Student: The target is a bacterial four helix bundle protein: MAKSETIPVQIDAEKLCKHTLIITNNLNNFPKKYRFTLVDRILRITFDIHDDICNANNSYDMAQRVFYIENAIASCRKLKFYVRMCNEVLKPKCSISYWDELISGIEKQLLNWRVSTKKLL

The starting nanobody, numbered sequentially, is: QVQLQESGGGLVQAGGSLRLSCAASGSISSDYFMGWYRQAPGKQRELVAVIFSGRTLYADSVKGRFTISRDNAKNTVYLQMDSLRPEDTAVYYCNASHEGNPDLAYWGQGTQVTVSS

Structure prediction before any mutation:
């Protein structure tokens, strides 16, 4: 399969992955006892967002592209839930609002991409 | 080479239910998107539902009324259609499309669904 060119939402998803890795590696904010539960779940969802965006970008079929976009949107919403849970339970000293803004920015781009892709079905 | 055969179409009253089946003959792996499309007379073929890797996507017009499912042991995909409306009247086509190879895409012959008022 030929590679598609990188698009802005994919760059933002990479930024989210890097940011999430960095902040969740801080043991003062995310104690070791949460590593293989909450943190692992957050990282898996975060990487799924990036992977679904890449798969959507590489899809040759518009129905398959919408399939991946929908999954990425659902994962953004799920990740926002876990970020709020982290804030309530762990009260980390990192910027929760910035983390939420990264996710919401990606979700907005995906919603727009879904609209344009559905027109091509 | 894959062949797809739809069944379960027919005439039904509005508000009724039908279950479509699509049996695949040949090698269909987990790397295939399986789905249902429909075409009403004078209209373009439209996506109804797709299933891949345990996840589903539905057209907005059928969400909440139709359910796609897949039985890998029987190499069969189903479309449960509830709360049918006259607007659902169409020929329904099964599709199998490989995730990475556009040359590996197969269509069934279609099954007619007619919903009367």
């Amino acid at each position: 399969m030929a590679k598609s060119e990188t698009i802005p939402v994919q760059i933002d998803a990479e930024k989210l992955c890097k940011h999430t890795l960095i902040i969740t590696n801080n043991l003062n904010n995310f104690p070791k006892k949460y590593r293989f539960t909450l943190v692992d779940r957050i990282l898996r969802i975060t990487f799924d967002i990036h992977d679904d965006i890449c798969n959507a970008n590489n899809s040759y079929d518009m129905a398959q592209r919408v399939f991946y976009i929908e999954n990425a949107i659902a994962s953004c919403r799920k990740l926002k839930f876990y970020v709020r849970m982290c804030n309530e339970v762990l009260k980390p000293k990192c910027s929760i609002s910035y983390w939420d803004e990264l996710i919401s920015g990606i979700e907005k781009q995906l919603l727009n991409w879904r609209v344009s892709t559905k027109k091509l079905l | 080479q894959v062949q797809l055969q739809e069944s379960g179409g027919g005439l039904v009253q509005a508000g009724g239910s039908l279950r479509l089946s699509c049996a695949a003959s040949g090698s269909i792996s987990s790397d295939y998107f399986m789905g249902w499309y429909r075409q009403a007379p004078g209209k373009q073929r439209e996506l109804v539902a797709v299933i891949f890797s345990g996840r589903t996507l539905y057209a907005d017009s059928v969400k909440g009324r139709f359910t796609i499912s897949r039985d890998n042991a029987k190499n069969t995909v189903y479309l449960q259609m509830d709360s049918l409306r006259p607007e659902d009247t169409a020929v329904y086509y099964c599709n199998a499309s490989h995730e990475g190879n556009p040359d590996l895409a197969y269509w069934g012959q279609g099954t007619q669904v007619t919903v009367s008022s």

Tutor: Every structure and outcome here is a computed prediction, with no lab measurement behind it.

Student: The first binder mutant has F to H at position 52 and P to K at position 102. F52 in CDR2 rests on target F67, and P102 in CDR3 on target Y60. Is this deleterious to binding?

Tutor: No, it is predicted to be advantageous and becomes the reference. Both new residues keep those partners. Histidine still offers a ring and lysine a long aliphatic stem, but the contacts don't explain the gain.

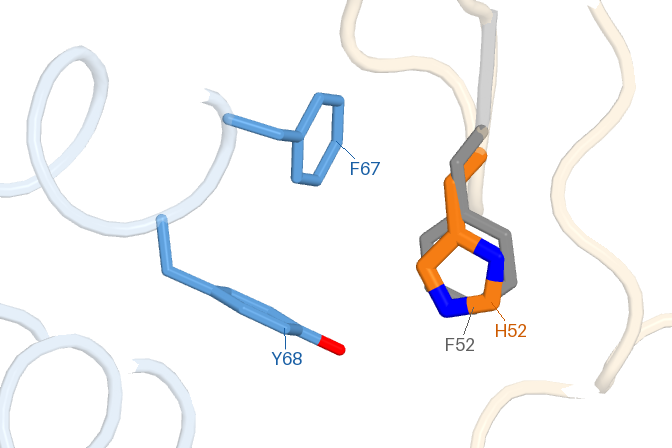
F to H at position 52, old side chain gray and new orange, with target F67 and Y68 in blue. The close-ups each come from a single predicted structure, whose polar contacts are dashed; a bond that most other predictions lack is treated as absent in the text.

Student: Should I prioritize S to D at position 97 with G to S at position 100? Both CDR3 residues graze target Y60, and S97 also target Q64.

Tutor: No, predicted binding falls sharply, and no reliable complex emerges. Aspartate's charge may be poorly accommodated, though neither edit is isolated.

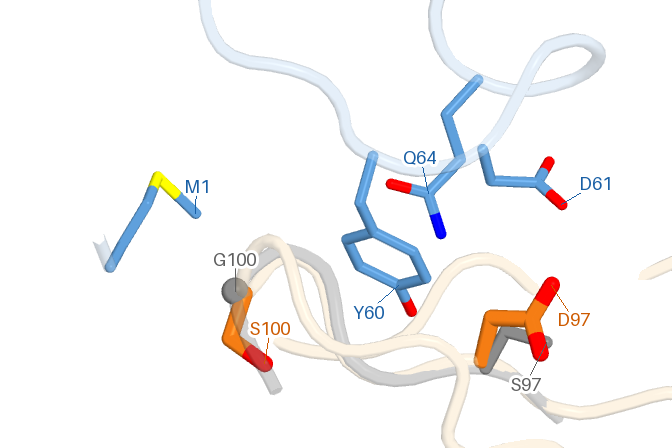
S to D at position 97 and G to S at position 100, overlaid on the reference pose near target Y60 and Q64.

Student: Label this mutant gain, loss or neutral: R to Y at position 55, S to D at position 97 and G to N at position 100. R55 in CDR2 forms a salt bridge with target D52 and lies against target F67 and N71.

Tutor: A large predicted loss, without a dependable pose. Tyrosine cannot form that bridge, but the recurring aspartate is also suspect.

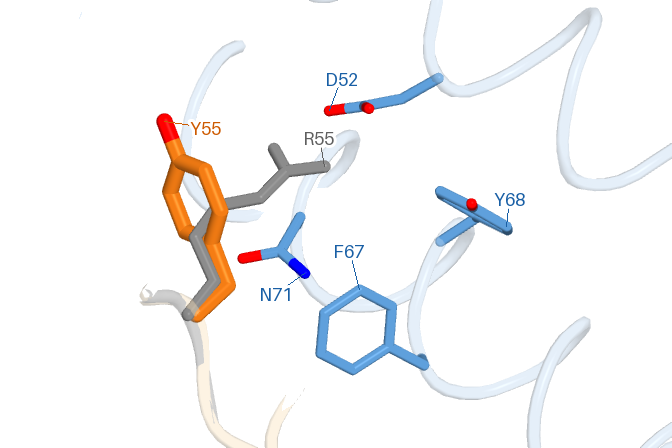
R to Y at position 55, overlaid on the reference pose near target D52, F67 and N71.

Student: With R to V at position 55 and S to F at position 97, would the complex be more or less stable?

Tutor: Much less stable in the prediction, with the binder's placement uncertain. Valine lacks arginine's charge and reach, and phenylalanine may crowd position 97.

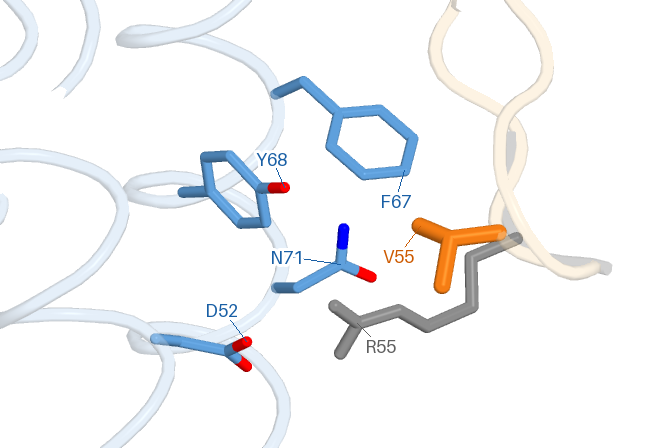
R to V at position 55, overlaid on the reference pose near target D52 and F67.

Student: Take L to F at position 57 and N to R at position 101. L57 in CDR2 contacts target V66, F67 and E70; N101 brushes target Y60. Is this a stronger binder?

Tutor: Yes, it is predicted stronger and becomes the reference. F57 keeps those partners and reaches target K118, while framework L47 settles against target A63. R101 still only brushes target Y60. The larger ring plausibly covers the helix better, though either edit could contribute.

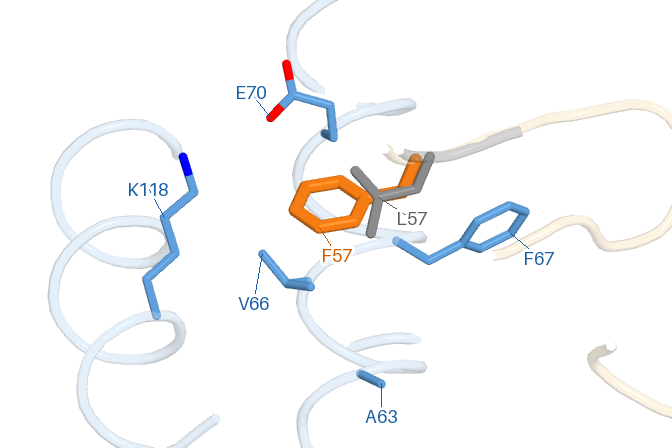
L to F at position 57, with target V66, F67, E70 and K118.

Student: Do F to Y at position 57, S to A at position 97 and E to S at position 99 improve or worsen binding? F57 covers that helix patch; S97 and E99 skim target Y60 and Q64, and E99 also target Y68.

Tutor: They improve predicted binding, and all carry forward. Y57 keeps the same partners, and A97 and S99 make only light contact. Framework K63 gains a salt bridge to target E70, though near the similarly charged target R114, and binder V50 eases off target F67. The bridge may help, but no edit earns sole credit.

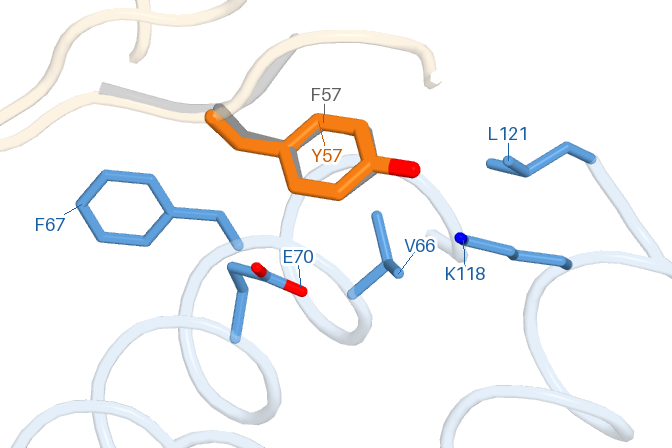
F to Y at position 57, with target V66, F67, E70 and K118.

Student: Is R to G at position 55 with R to K at position 101 deleterious? R55 pairs with target D52, and R101 grazes target Y60.

Tutor: Yes, predicted deleterious. G55 scarcely reaches target F67 and K101 has no consistent partner, although binder V50 returns to target F67. The missing salt bridge is the likely cost.

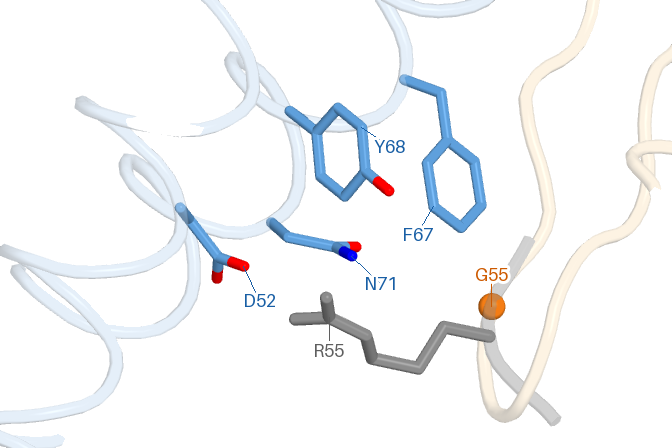
R to G at position 55, with target D52, F67 and N71.

Student: Should I prioritize S to E at position 99 with G to Q at position 100? Both lightly touch target Y60, and S99 also target Q64.

Tutor: No particular reason; predicted binding is about unchanged, so the reference stays. Both contacts remain faint, suggesting room for longer polar side chains here.

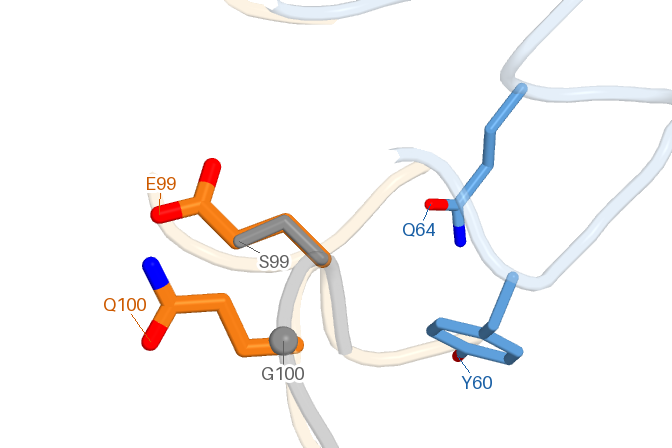
S to E at position 99 and G to Q at position 100, with target Y60 and Q64.

Student: Gain, loss or neutral for V to L at position 50 with R to W at position 55? V50 skims target A63 and F67, while R55 holds target D52.

Tutor: A large predicted loss, and the binder shifts. W55 lies on target A63 and F67 without the salt bridge, and L50 grazes target D61, A63 and Q64. Binder Y37 gains a hydrogen bond to target D61, but Y57 leaves target V66 and F67 for A63 and L121. Added bulk and lost charge probably dislodge CDR2.

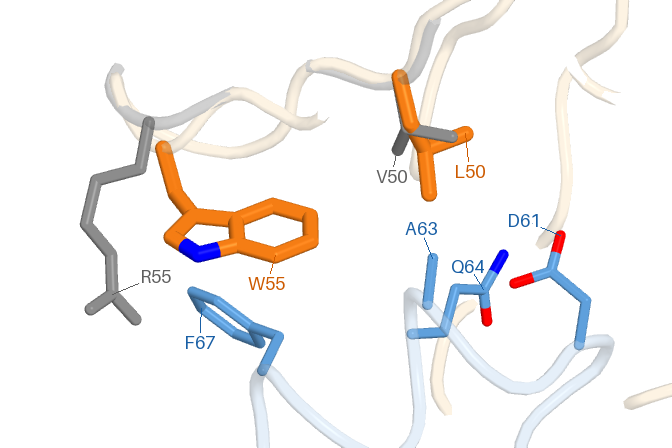
V to L at position 50 and R to W at position 55, with the old binder overlaid on the new pose near target A63 and F67.

Student: Consider H to K at position 52, H to N at position 98 and K to R at position 102. H52 rests on target F67, H98 makes backbone hydrogen bonds with target Y60 and Q64, and K102 leans on target Y60. More or less stable?

Tutor: Less stable, as modelled. K52 retains target F67, but N98 bonds only to target Q64, and R102 finds no lasting contact. A looser hold on target Y60 may be responsible.

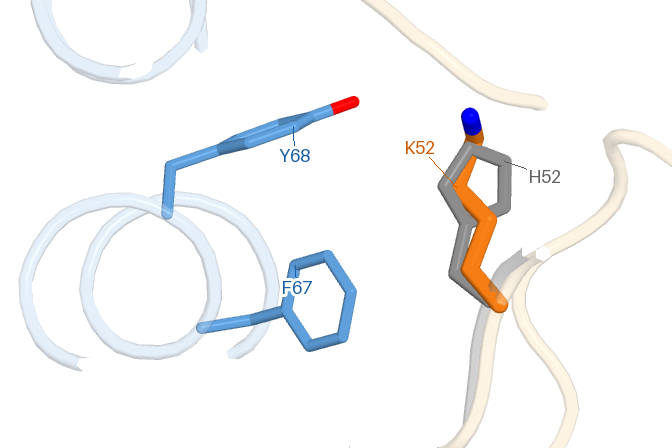
H to K at position 52, with target F67 and Y68.

Student: Does F to S at position 33 with Y to M at position 57 make a stronger binder? F33 in CDR1 sits against target Q64, F67 and Y68, and Y57 against target V66, F67, E70 and K118.

Tutor: No, it is predicted far weaker, with no trustworthy pose. Removing both rings around target F67 probably strips away central packing.

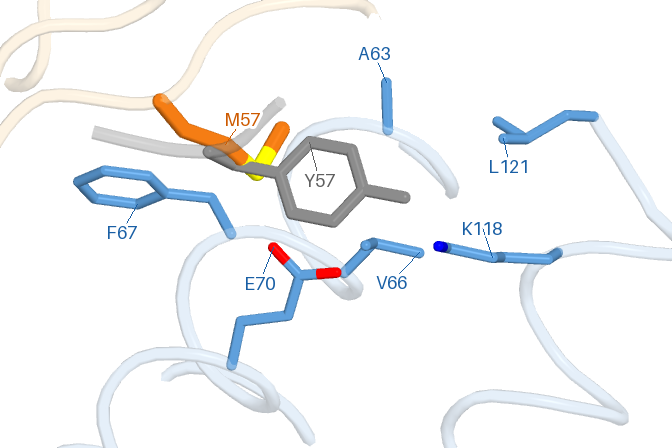
Y to M at position 57, with target V66, F67, E70 and K118.

Student: Do F to S at position 33, T to Y at position 56 and K to F at position 102 improve or worsen binding? F33 meets target F67 and its neighbors, T56 grazes target F67 and N71, and K102 meets target Y60.

Tutor: They greatly worsen predicted binding, leaving the complex ill defined. New rings elsewhere apparently cannot replace F33, and may do harm themselves.

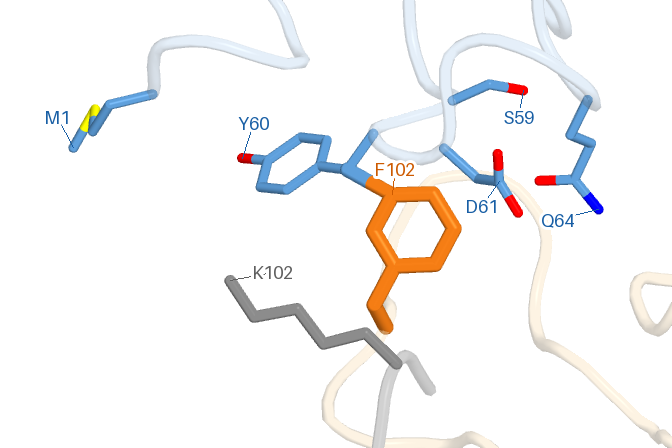
K to F at position 102, with target Y60 and D61.

Student: Is H to D at position 98 with K to E at position 102 deleterious? Both old residues engage target Y60.

Tutor: Yes, strongly so in the prediction. E102 still lies on target Y60, but D98 keeps only its backbone bond to target Q64, which binder G100 now also bonds. The lost bond may matter, as may negative charge near target D61.

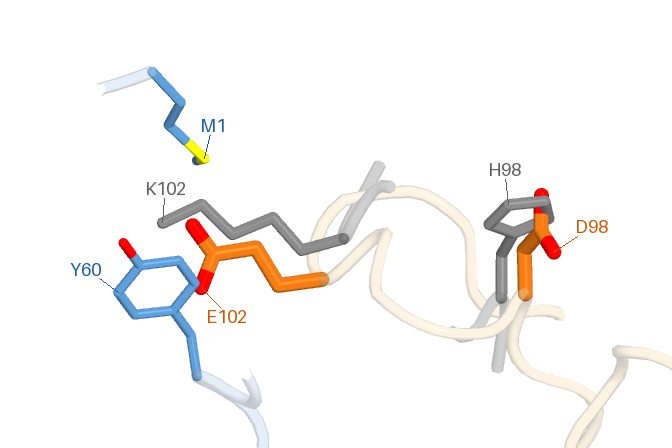
H to D at position 98 and K to E at position 102, with target M1 and Y60.

Student: Should I prioritize R to Y at position 101 with K to R at position 102? R101 skims target Y60, and K102 rests on it.

Tutor: No, expected binding falls steeply. Y101 brushes target M1. R102 keeps target Y60 and hydrogen bonds to target S4 and the N57 backbone, but approaches target R65. That repulsion, or losing R101, may outweigh the new bonds.

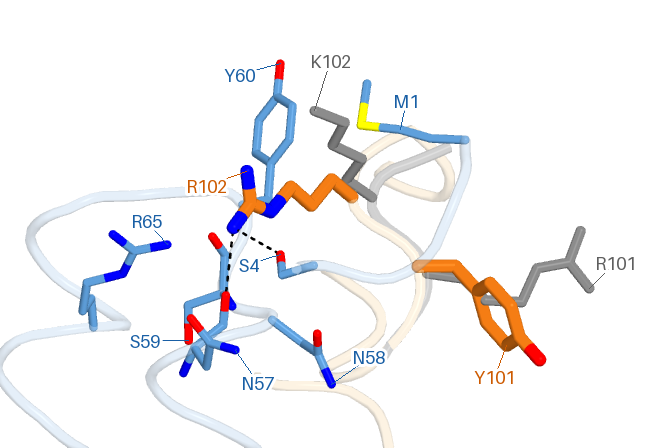
R to Y at position 101 and K to R at position 102, with the old binder overlaid on the new pose near target S4, Y60 and R65.

Student: How would you label F to D at position 33, R to Y at position 55 and G to N at position 100? F33 and R55 both contact target F67; G100 grazes target Y60.

Tutor: A large predicted loss, with no credible docking. Giving up both an aromatic contact and the bridge to target D52 is the probable cause.

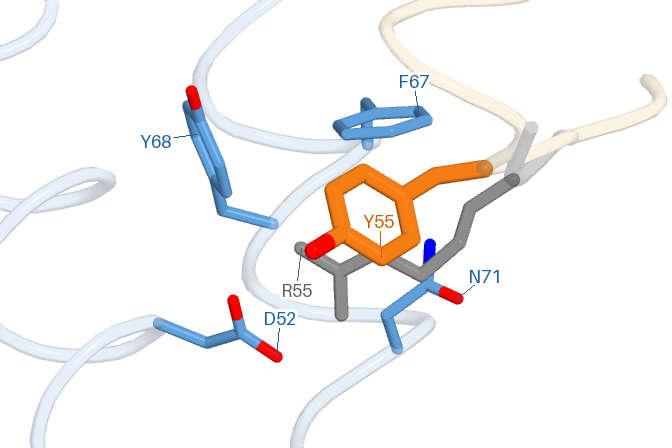
R to Y at position 55, overlaid on the reference pose near target D52 and F67.

Student: Would R to Q at position 55 with G to T at position 100 make the complex more or less stable? R55 bridges to target D52, and G100 skims target Y60.

Tutor: Less stable, by prediction. Q55 stays against target F67 and N71 and hydrogen bonds to N71, while T100 remains marginal. A neutral hydrogen bond seems a poor substitute for the charge pair.

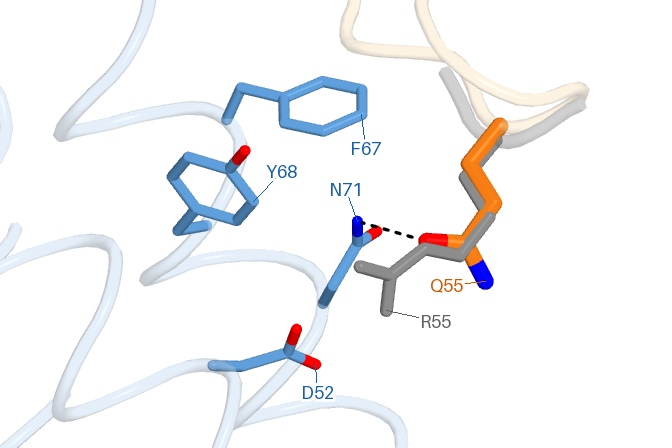
R to Q at position 55, with target D52, F67 and N71.

Student: Is a mutant with T to L at position 56 and R to L at position 101 stronger? T56 only brushes target F67 and N71, and R101 target Y60.

Tutor: No, it is computed to be far weaker and has no settled pose. Such light contacts don't explain the drop.

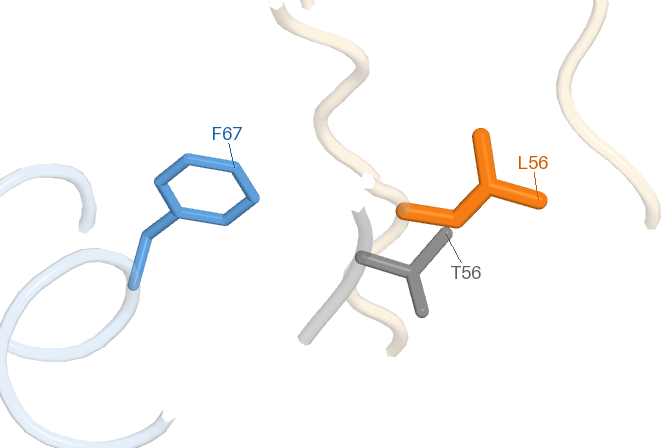
T to L at position 56, with target F67.

Student: Which design is best overall?

Tutor: The sixth mutant, predicted to bind far better than the start. It carries H52, Y57, A97, S99, R101 and K102: QVQLQESGGGLVQAGGSLRLSCAASGSISSDYFMGWYRQAPGKQRELVAVIHSGRTYYADSVKGRFTISRDNAKNTVYLQMDSLRPEDTAVYYCNAAHSGRKDLAYWGQGTQVTVSS

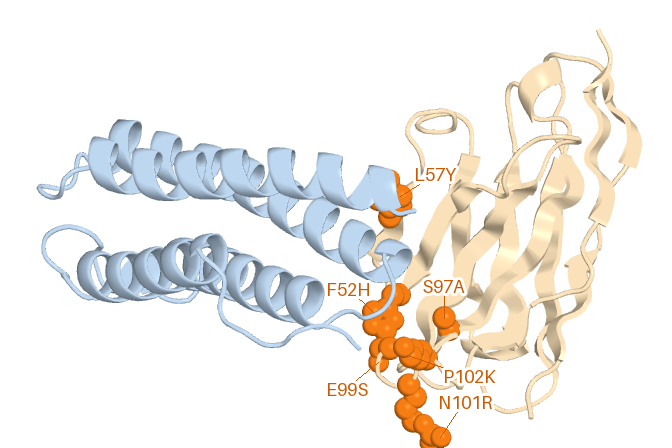
The final complex, target pale blue and binder pale orange, with side chains that differ from the start as orange spheres.

Student: What does this target want from a binder?

Tutor: The predictions favor rings around target F67, supplied by binder F33, H52 and Y57, and an arginine at 55 to pair with target D52. Framework D60 and K63 add salt bridges to target K118 and E70. In CDR3, they favor H98 and K102 against target Y60, a small residue at 97 and arginine at 101, while 99 and 100 look more tolerant.

They disfavor mutants that replace R55 or F33, put acid or bulk at 97, make 98 and 102 acidic, lengthen 102 to arginine, or enlarge T56. Since the edits always come in combination, each single-position preference remains an inference.